Researcher: The target is a 6-pyruvoyl tetrahydropterin synthase family protein from Bacteroidota.

Target sequence: MHKTAIIRCEHFNVAHKLRNKNWDNEKNRTIFGECNSPNYHWHNYDLEVKTIGFCDPETGYVIDTKNLSSLIKDKILDRFDYKNLNLDIAQFVELNPTAENIAMVIYKILRAELEEHLKLKITLRNSKKLCRISAQLMHPISKKKDVT

Starting binder: GYFMIFIYDENDKIVAYLFFEDDDPANGVTYIFKDNKIQYKIRRGKIIAEAGEVSEDDEKLILELAEEAL

Predicted complex (target, then binder):
């Protein structure tokens, strides 16, 4: 049984601003710099969604690639692309949309939709800064109970 | 968007790398590996390059990506 890594690569554009509501403007500017300017800034992100699993000997599938790309489009791209993260996305009302937090939100959304036996890794990169988020939850493959 | 697919043997050695894009999925490529060396490059079900005809830089990049994907 071969291990297979299936990586879907996408890109999207978002606007955001970093701010701590408990800090005055001077402290926000000092800590966040240009990410706390008066105007929202656009960022281009490259997204890697990596799934790792074993081929099912009965079906020959790890995951259907069309289903994976549709899932990412429906749950991530259609919600995020060309959006203002601070204004348009509920998860970022109280959470600063740093690259790390964006990746964590994406991970949580996709983890909820993907079968638990698949290992999931998210990598998010932007044009000015590399951000690699590896959130792995590997489940034992022992529990295809409904199959046995 | 596009896909990269890495297939490994029981020793975590790469056996195949697949790459294809949404806009041109029929022109996706497959690289077959043995002992960390590309043996064949395949497109549309045909061998389009054999060992020694594929860039060493491309081979090295794919091997690095395969290691990182684990």
């Amino acid at each position: 049984m071969h291990k297979t890594a299936i990586i879907r690569c996408e890109h999207f554009n978002v606007a955001h601003k970093l701010r701590n509501k408990n800090w005055d403007n001077e402290k926000n500017r000092t800590i966040f710099g240009e990410c706390n300017s008066p105007n929202y800034h656009w960022h281009n992100y490259d997204l890697e969604v990596k799934t790792i699993g074993f081929c099912d000997p009965e079906t020959g599938y790890v995951i259907d690639t069309k289903n994976l790309s549709s899932l990412i489009k429906d749950k991530i791209l259609d919600r995020f692309d060309y959006k203002n993260l601070n204004l348009d996305i509920a998860q970022f009302v109280e959470l600063n949309p740093t690259a790390e937090n964006i990746a964590m939100v994406i991970y949580k959304i996709l983890r909820a939709e993907l079968e638990e036996h698949l290992k999931l890794k998210i990598t998010l990169r932007n044009s000015k800064k590399l951000c690699r988020i590896s959130a792995q939850l590997m489940h034992p493959i022992s529990k295809k109970k409904d199959v046995t | 968007g596009y896909f990269m697919i890495f297939i490994y043997d029981e020793n975590d050695k790469i056996v195949a790398y697949l790459f294809f894009e949404d806009d041109d999925p029929a022109n996706g490529v497959t690289y077959i590996f043995k002992d960390n060396k590309i043996q064949y490059k395949i497109r549309r079900g045909k061998i389009i390059a054999e060992a020694g005809e594929v860039s060493e830089d491309d081979e090295k990049l794919i091997l690095e990506l395969a290691e990182e994907a684990l």

Modeller: None of these binders has been made or assayed; every structure and binding effect is a prediction.

Researcher: In G1->Q + F6->L + E68->R, binder F6 pairs backbones with target A5 and packs against A5 and I7, while G1 and E68 only graze the target. Is the mutant predicted to bind more or less avidly?

Modeller: Far less avidly, with no reliable placement on the target. Leucine may cover target I7 poorly, but any of the substitutions could be responsible.

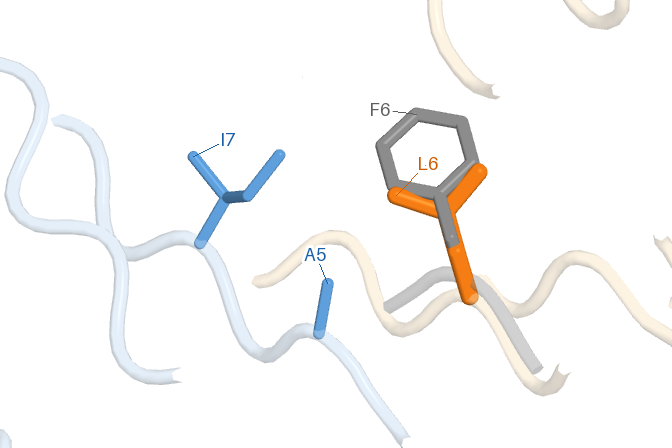
F6->L near target A5 and I7, with the old side chain gray, the new one orange and target residues blue. Each close-up shows one of several predicted models, with close polar atoms joined by dashes; some don't hold up in repeat predictions, and the text doesn't count them.

Researcher: Binder E68 lightly brushes target K50, K121 and R132. Would E68->L alone give a stronger or weaker predicted binder?

Modeller: Stronger, and it becomes the working design. L68 only skims target K50, but the binder shifts and its A69 backbone hydrogen-bonds to that lysine. Binder F6 loses its packing on target A5, and L70 its bond to target K119. The contacts don't clearly explain the gain.

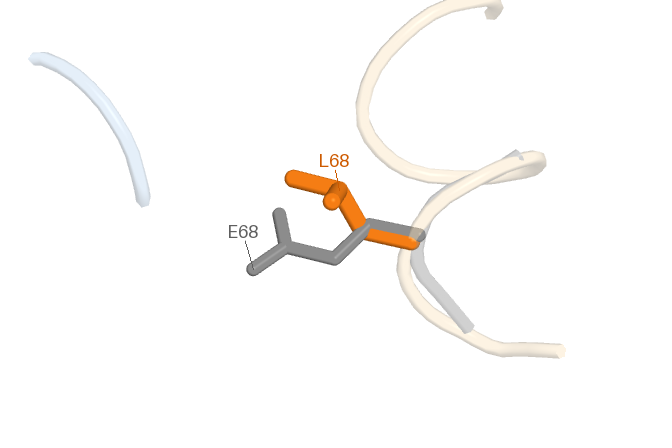
E68->L, with no target residue close enough to draw.

Researcher: Binder M4 lies against target I7 and pairs with its backbone. Does M4->P favour or disfavour modelled binding?

Modeller: It strongly disfavours it, leaving no dependable pose. Proline lacks an amide hydrogen and fits strands badly, so it probably breaks the pairing.

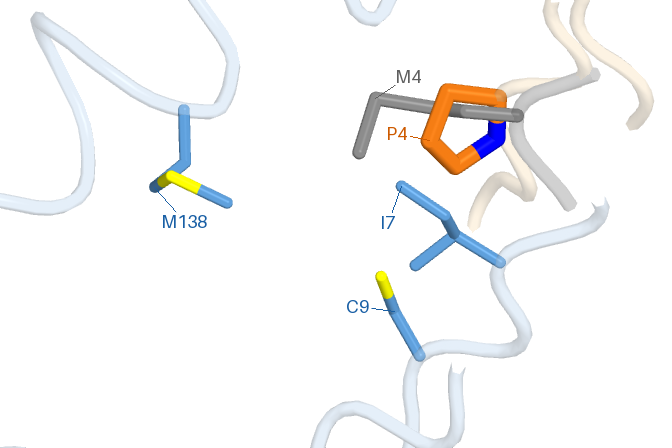
M4->P near target I7, C9 and M138.

Researcher: Binder G1 grazes target R8, C9 and E10, and L70 rests on target K3. How avidly should G1->E + L70->W bind?

Modeller: Far less avidly, by prediction. The binder docks differently, with E1 on target A135, and W70 against target K50 and K121, its backbone bonded to R132. The bulky ring may force the move, though the glutamate could too.

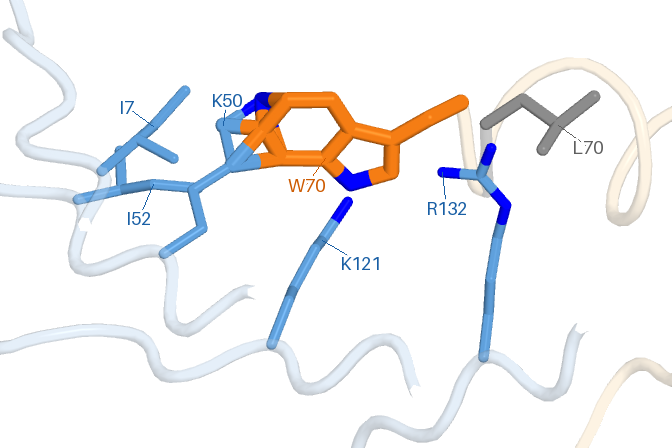
L70->W near target I7, K50, I52, K121 and R132.

Researcher: Binder Y2 packs and pairs backbones with target C9, and L61 touches target P140. Is Y2->L + L61->F expected to be stronger or weaker?

Modeller: Much weaker, without a credible pose. Losing the ring at the strand's end or enlarging the helix residue could each be the cause.

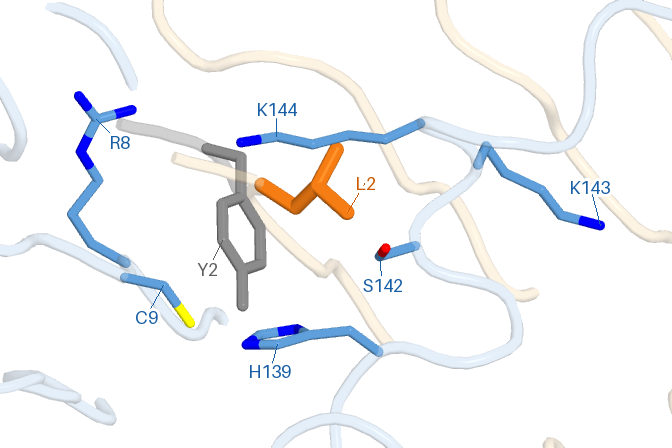
Y2->L near target R8, C9, H139, S142, K143 and K144.

Researcher: What do the predictions make of M4->K + A49->G? Binder M4 sits on target I7, and A49 has no lasting target contact.

Modeller: They favour it, and both substitutions are carried forward. K4 keeps the backbone pairing and packing with target I7 and adds a salt bridge to target E48. The pose shifts, and the binder's Y8 backbone bonds to target H2. Lysine plausibly suits this spot because its hydrocarbon stem covers the isoleucine while its charged tip reaches the acid, although G49 may contribute.

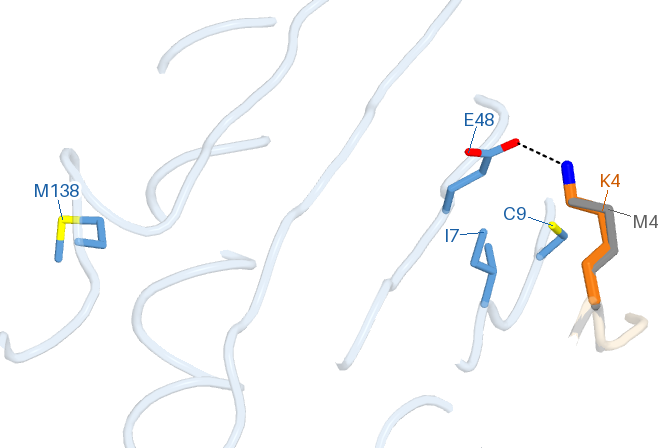
M4->K near target I7, C9, E48 and M138.

Researcher: With Y2->L alone, replacing the tyrosine on target C9, is predicted binding more or less avid?

Modeller: Far less avid, again with no trustworthy pose. This substitution suffices without L61->F. Leucine can still make backbone bonds, so the tyrosine side chain apparently helps hold this end of the strand.

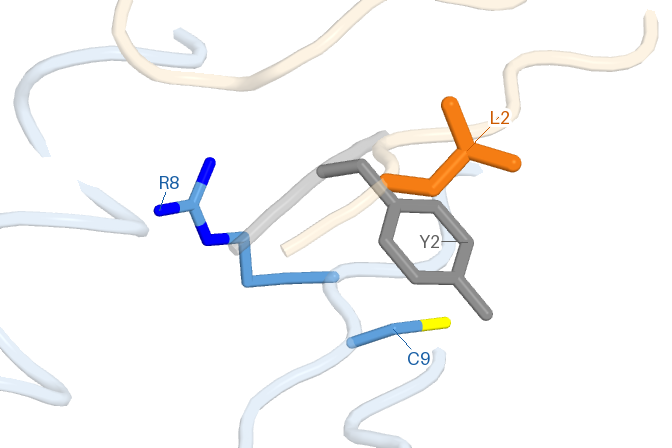
Y2->L near target R8 and C9.

Researcher: Binder Y8 packs and pairs with target K3, and its backbone bonds to target H2. Would Y8->E be stronger or weaker?

Modeller: Neither; the prediction is comparable, so Y8 stays. E8 keeps only the pairing with target K3, and binder D12 loses its salt bridge there. New contacts from binder E10, V15 and L70 to target M1, H2 and A5, respectively, may compensate. The ring seems dispensable.

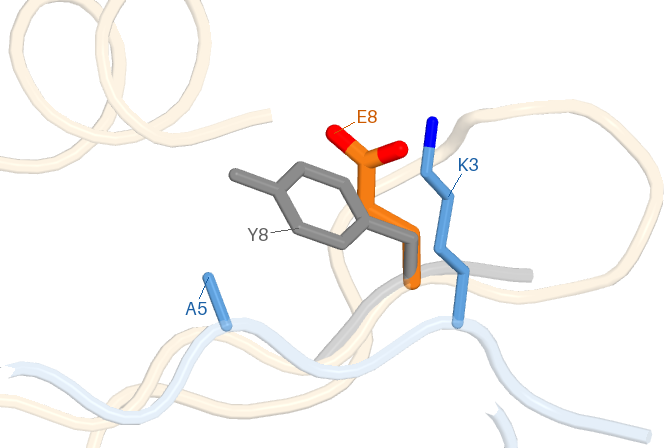
Y8->E near target K3 and A5.

Researcher: The backbone of binder L68 now bonds to target K50. Does reverting with L68->E favour or disfavour binding?

Modeller: It does neither in the model, and L68 is retained. E68 forms a salt bridge with target K144, while binder Y2 and K4 touch target D146, and Y31 touches V147. Leucine's earlier advantage therefore seems to depend on context.

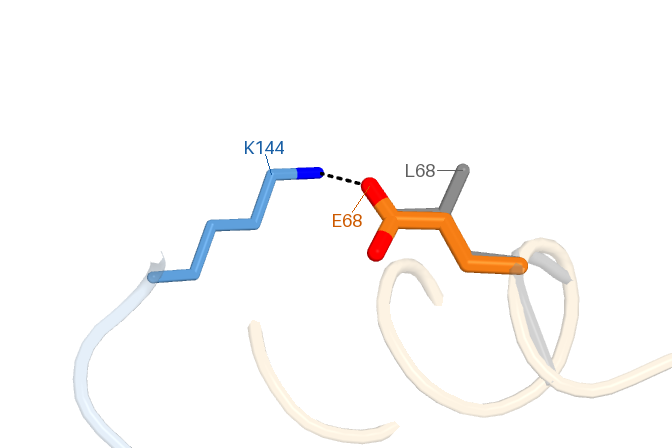
L68->E near target K144.

Researcher: Binder K4 engages target I7 and E48, Y8 engages H2 and K3, and D12 forms a salt bridge with K3. Does K4->P + Y8->F + D12->N bind more or less avidly?

Modeller: The prediction is far less avid binding, with no settled pose. Proline is the likeliest cause, since it was enough by itself at this position before.

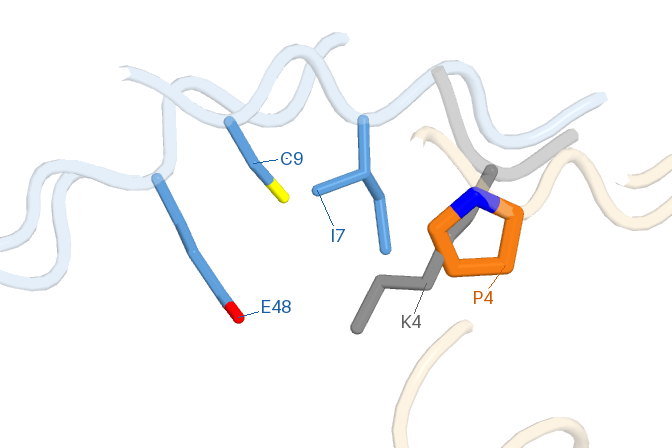
K4->P near target I7, C9 and E48.

Researcher: Binder D23 bonds to target R8 and S69, L68 to K50, and L70 to K121 while resting on K3. Is D23->S + L68->H + L70->I stronger or weaker?

Modeller: Its computed binding is about the same, so it isn't adopted. H68 keeps the backbone bond, and I70 packs against target K3 and I52. S23 lets go of the target, but binder D22 takes over the salt bridge to R8, which may cushion the loss.

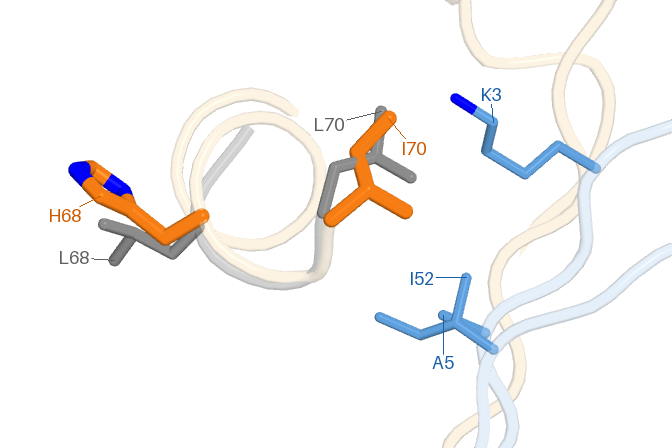
L70->I and L68->H near target K3, A5 and I52.

Researcher: Binder F3 nestles among target I6, R8, T65 and S69, and I7 touches target H2. How does F3->P + I7->H affect modelled binding?

Modeller: It disfavours it heavily. P3 reaches only target R8, and binder Y2 separates from target C9. H7 touches target M1 and hydrogen-bonds to T4. Proline probably both vacates the ring's niche and distorts the strand, though its effect isn't isolated.

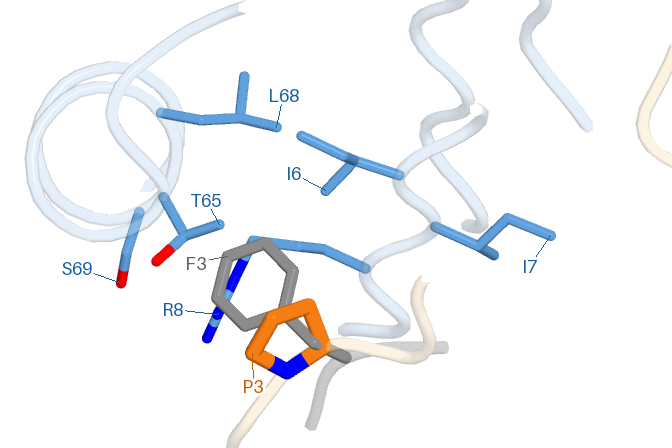
F3->P near target I6, I7, R8, T65, L68 and S69.

Researcher: Binder F6 pairs with target A5 and covers I7, while D9 barely reaches target H2. Is F6->M + D9->I more or less avid?

Modeller: Far less avid in the prediction, with no convincing pose. As with leucine, position 6 loses its ring, but neither replacement came alone, and isoleucine might upset the binder's loop.

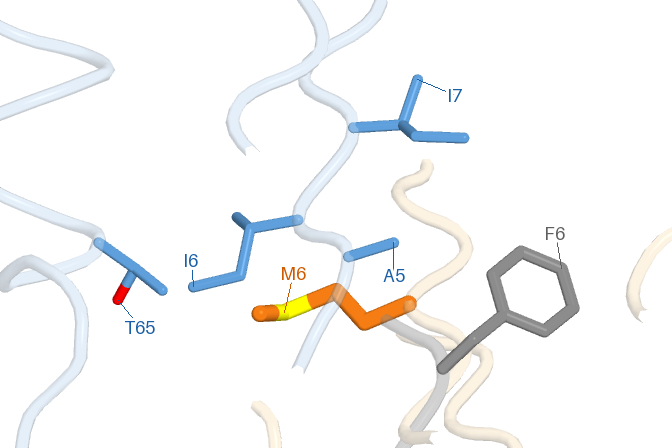
F6->M near target A5, I6, I7 and T65.

Researcher: K4->W + F20->T alters the binder residues on target I7 and E48, and on target T65. Would you expect stronger or weaker binding?

Modeller: Weaker. W4 preserves the contacts with target I7 but cannot form the salt bridge, and T20 leaves target T65, although binder D23 and P25 now reach it. Binder L68 also loses its bond to target K50. The missing charge or the missing phenyl ring could account for the drop.

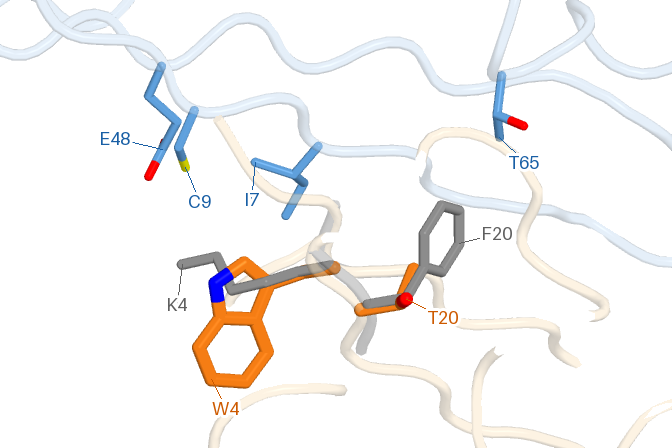
K4->W and F20->T near target I7, C9, E48 and T65.

Researcher: Binder Y8 contacts target H2 and K3, whereas K13 and P25 have no stable target contact. Does Y8->F + K13->E + P25->M favour or disfavour binding?

Modeller: It favours predicted binding and becomes the working design. F8 keeps just the backbone pairing with target K3, E13 stays clear, and M25 brushes target T65. The binder's D22 backbone gains a bond to target R8. These small changes don't reveal which substitution helps.

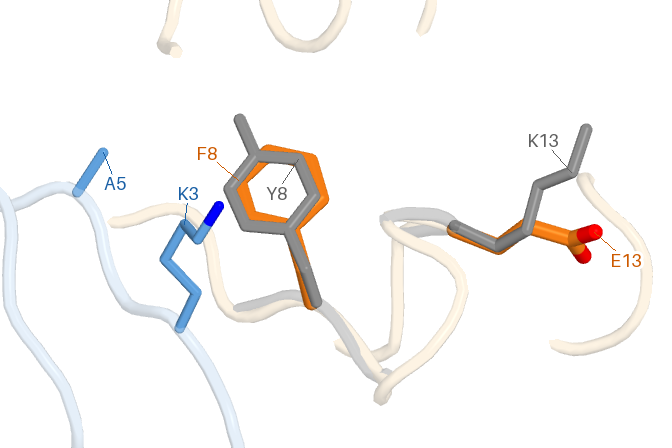
Y8->F and K13->E near target K3 and A5.

Researcher: Binder F6 engages target A5 and I7, and the A69 backbone bonds to target K50. How avidly does F6->Y + A69->V bind?

Modeller: About equally in the model, so the working design stands. Y6 and V69 keep those contacts, though binder L68 loses its bond to target K50. Tyrosine presumably offers target I7 the same flat face as phenylalanine.

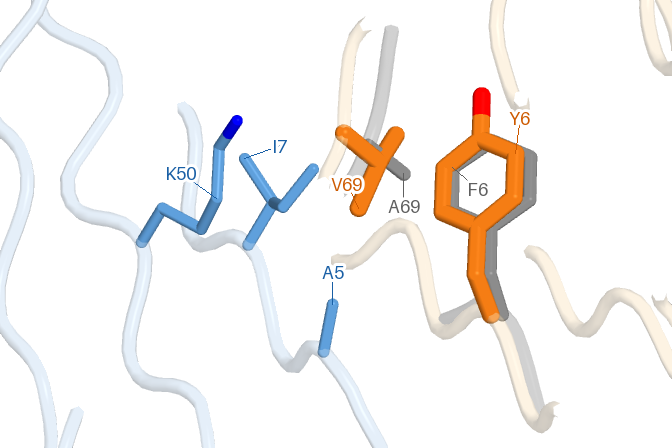
F6->Y and A69->V near target A5, I7 and K50.

Researcher: Binder D22 has that backbone bond to target R8. Is D22->F predicted to be stronger or weaker?

Modeller: Much weaker. F22 packs against target R8 and S69, but the hydrogen bond disappears. A small acid probably suits the arginine's surroundings, and the loop's shape, better than a bulky hydrophobic ring.

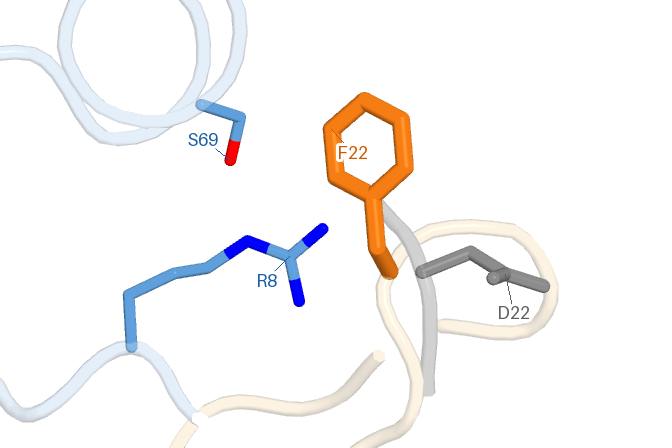
D22->F near target R8 and S69.

Researcher: Binder F8 pairs backbones with target K3. Does F8->Y favour or disfavour binding?

Modeller: Neither, as computed, and F8 remains. Y8 keeps the pairing and packs on the lysine again. The earlier gain thus more likely came from K13->E, P25->M or both.

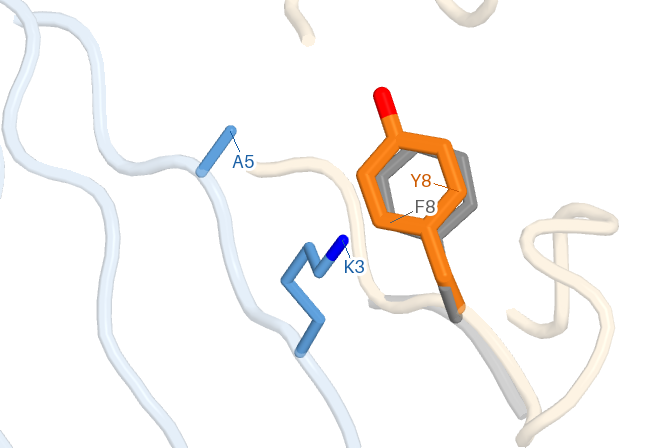
F8->Y near target K3 and A5.

Researcher: Which design is best overall?

Modeller: The one carrying M4->K + Y8->F + K13->E + P25->M + A49->G + E68->L. It is predicted to bind far better than the start, with a confidently modelled interface.

Final sequence: GYFKIFIFDENDEIVAYLFFEDDDMANGVTYIFKDNKIQYKIRRGKIIGEAGEVSEDDEKLILELAELAL

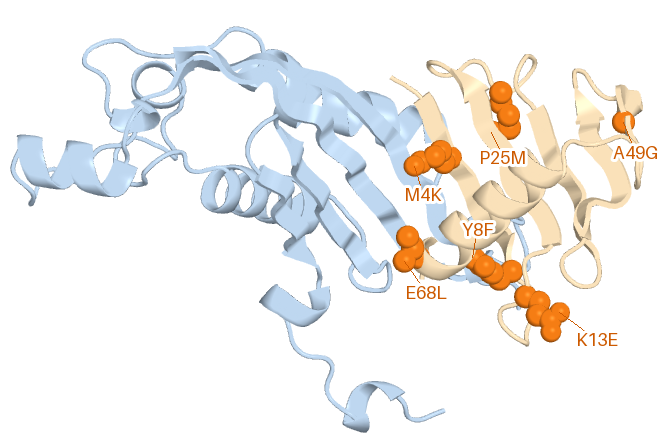
The final complex, with the target pale blue, the binder pale orange and side chains that differ from the start as orange spheres.

Researcher: What does this target want from a binder?

Modeller: The predictions favour a strand whose positions 2, 4, 6 and 8 pair backbones with target C9, I7, A5 and K3. They favour tyrosine over leucine at binder position 2, and lysine at 4 to span target I7 and E48. Phenylalanine at 3 fits among target I6, R8, T65, L68 and S69, while phenylalanine or tyrosine at 6 covers I7, though the evidence for these rings comes from combined substitutions. Position 8 accepts aromatic or acidic side chains.

Beyond the strand, the preferred models put binder F20 on target T65, an aspartate at 22 or 23 beside target R8, and the binder's C-terminal backbone against target K50 and K121. They argue against proline in the pairing strand, a bulky hydrophobe at 22 and, less certainly, tryptophan at 4 or 70.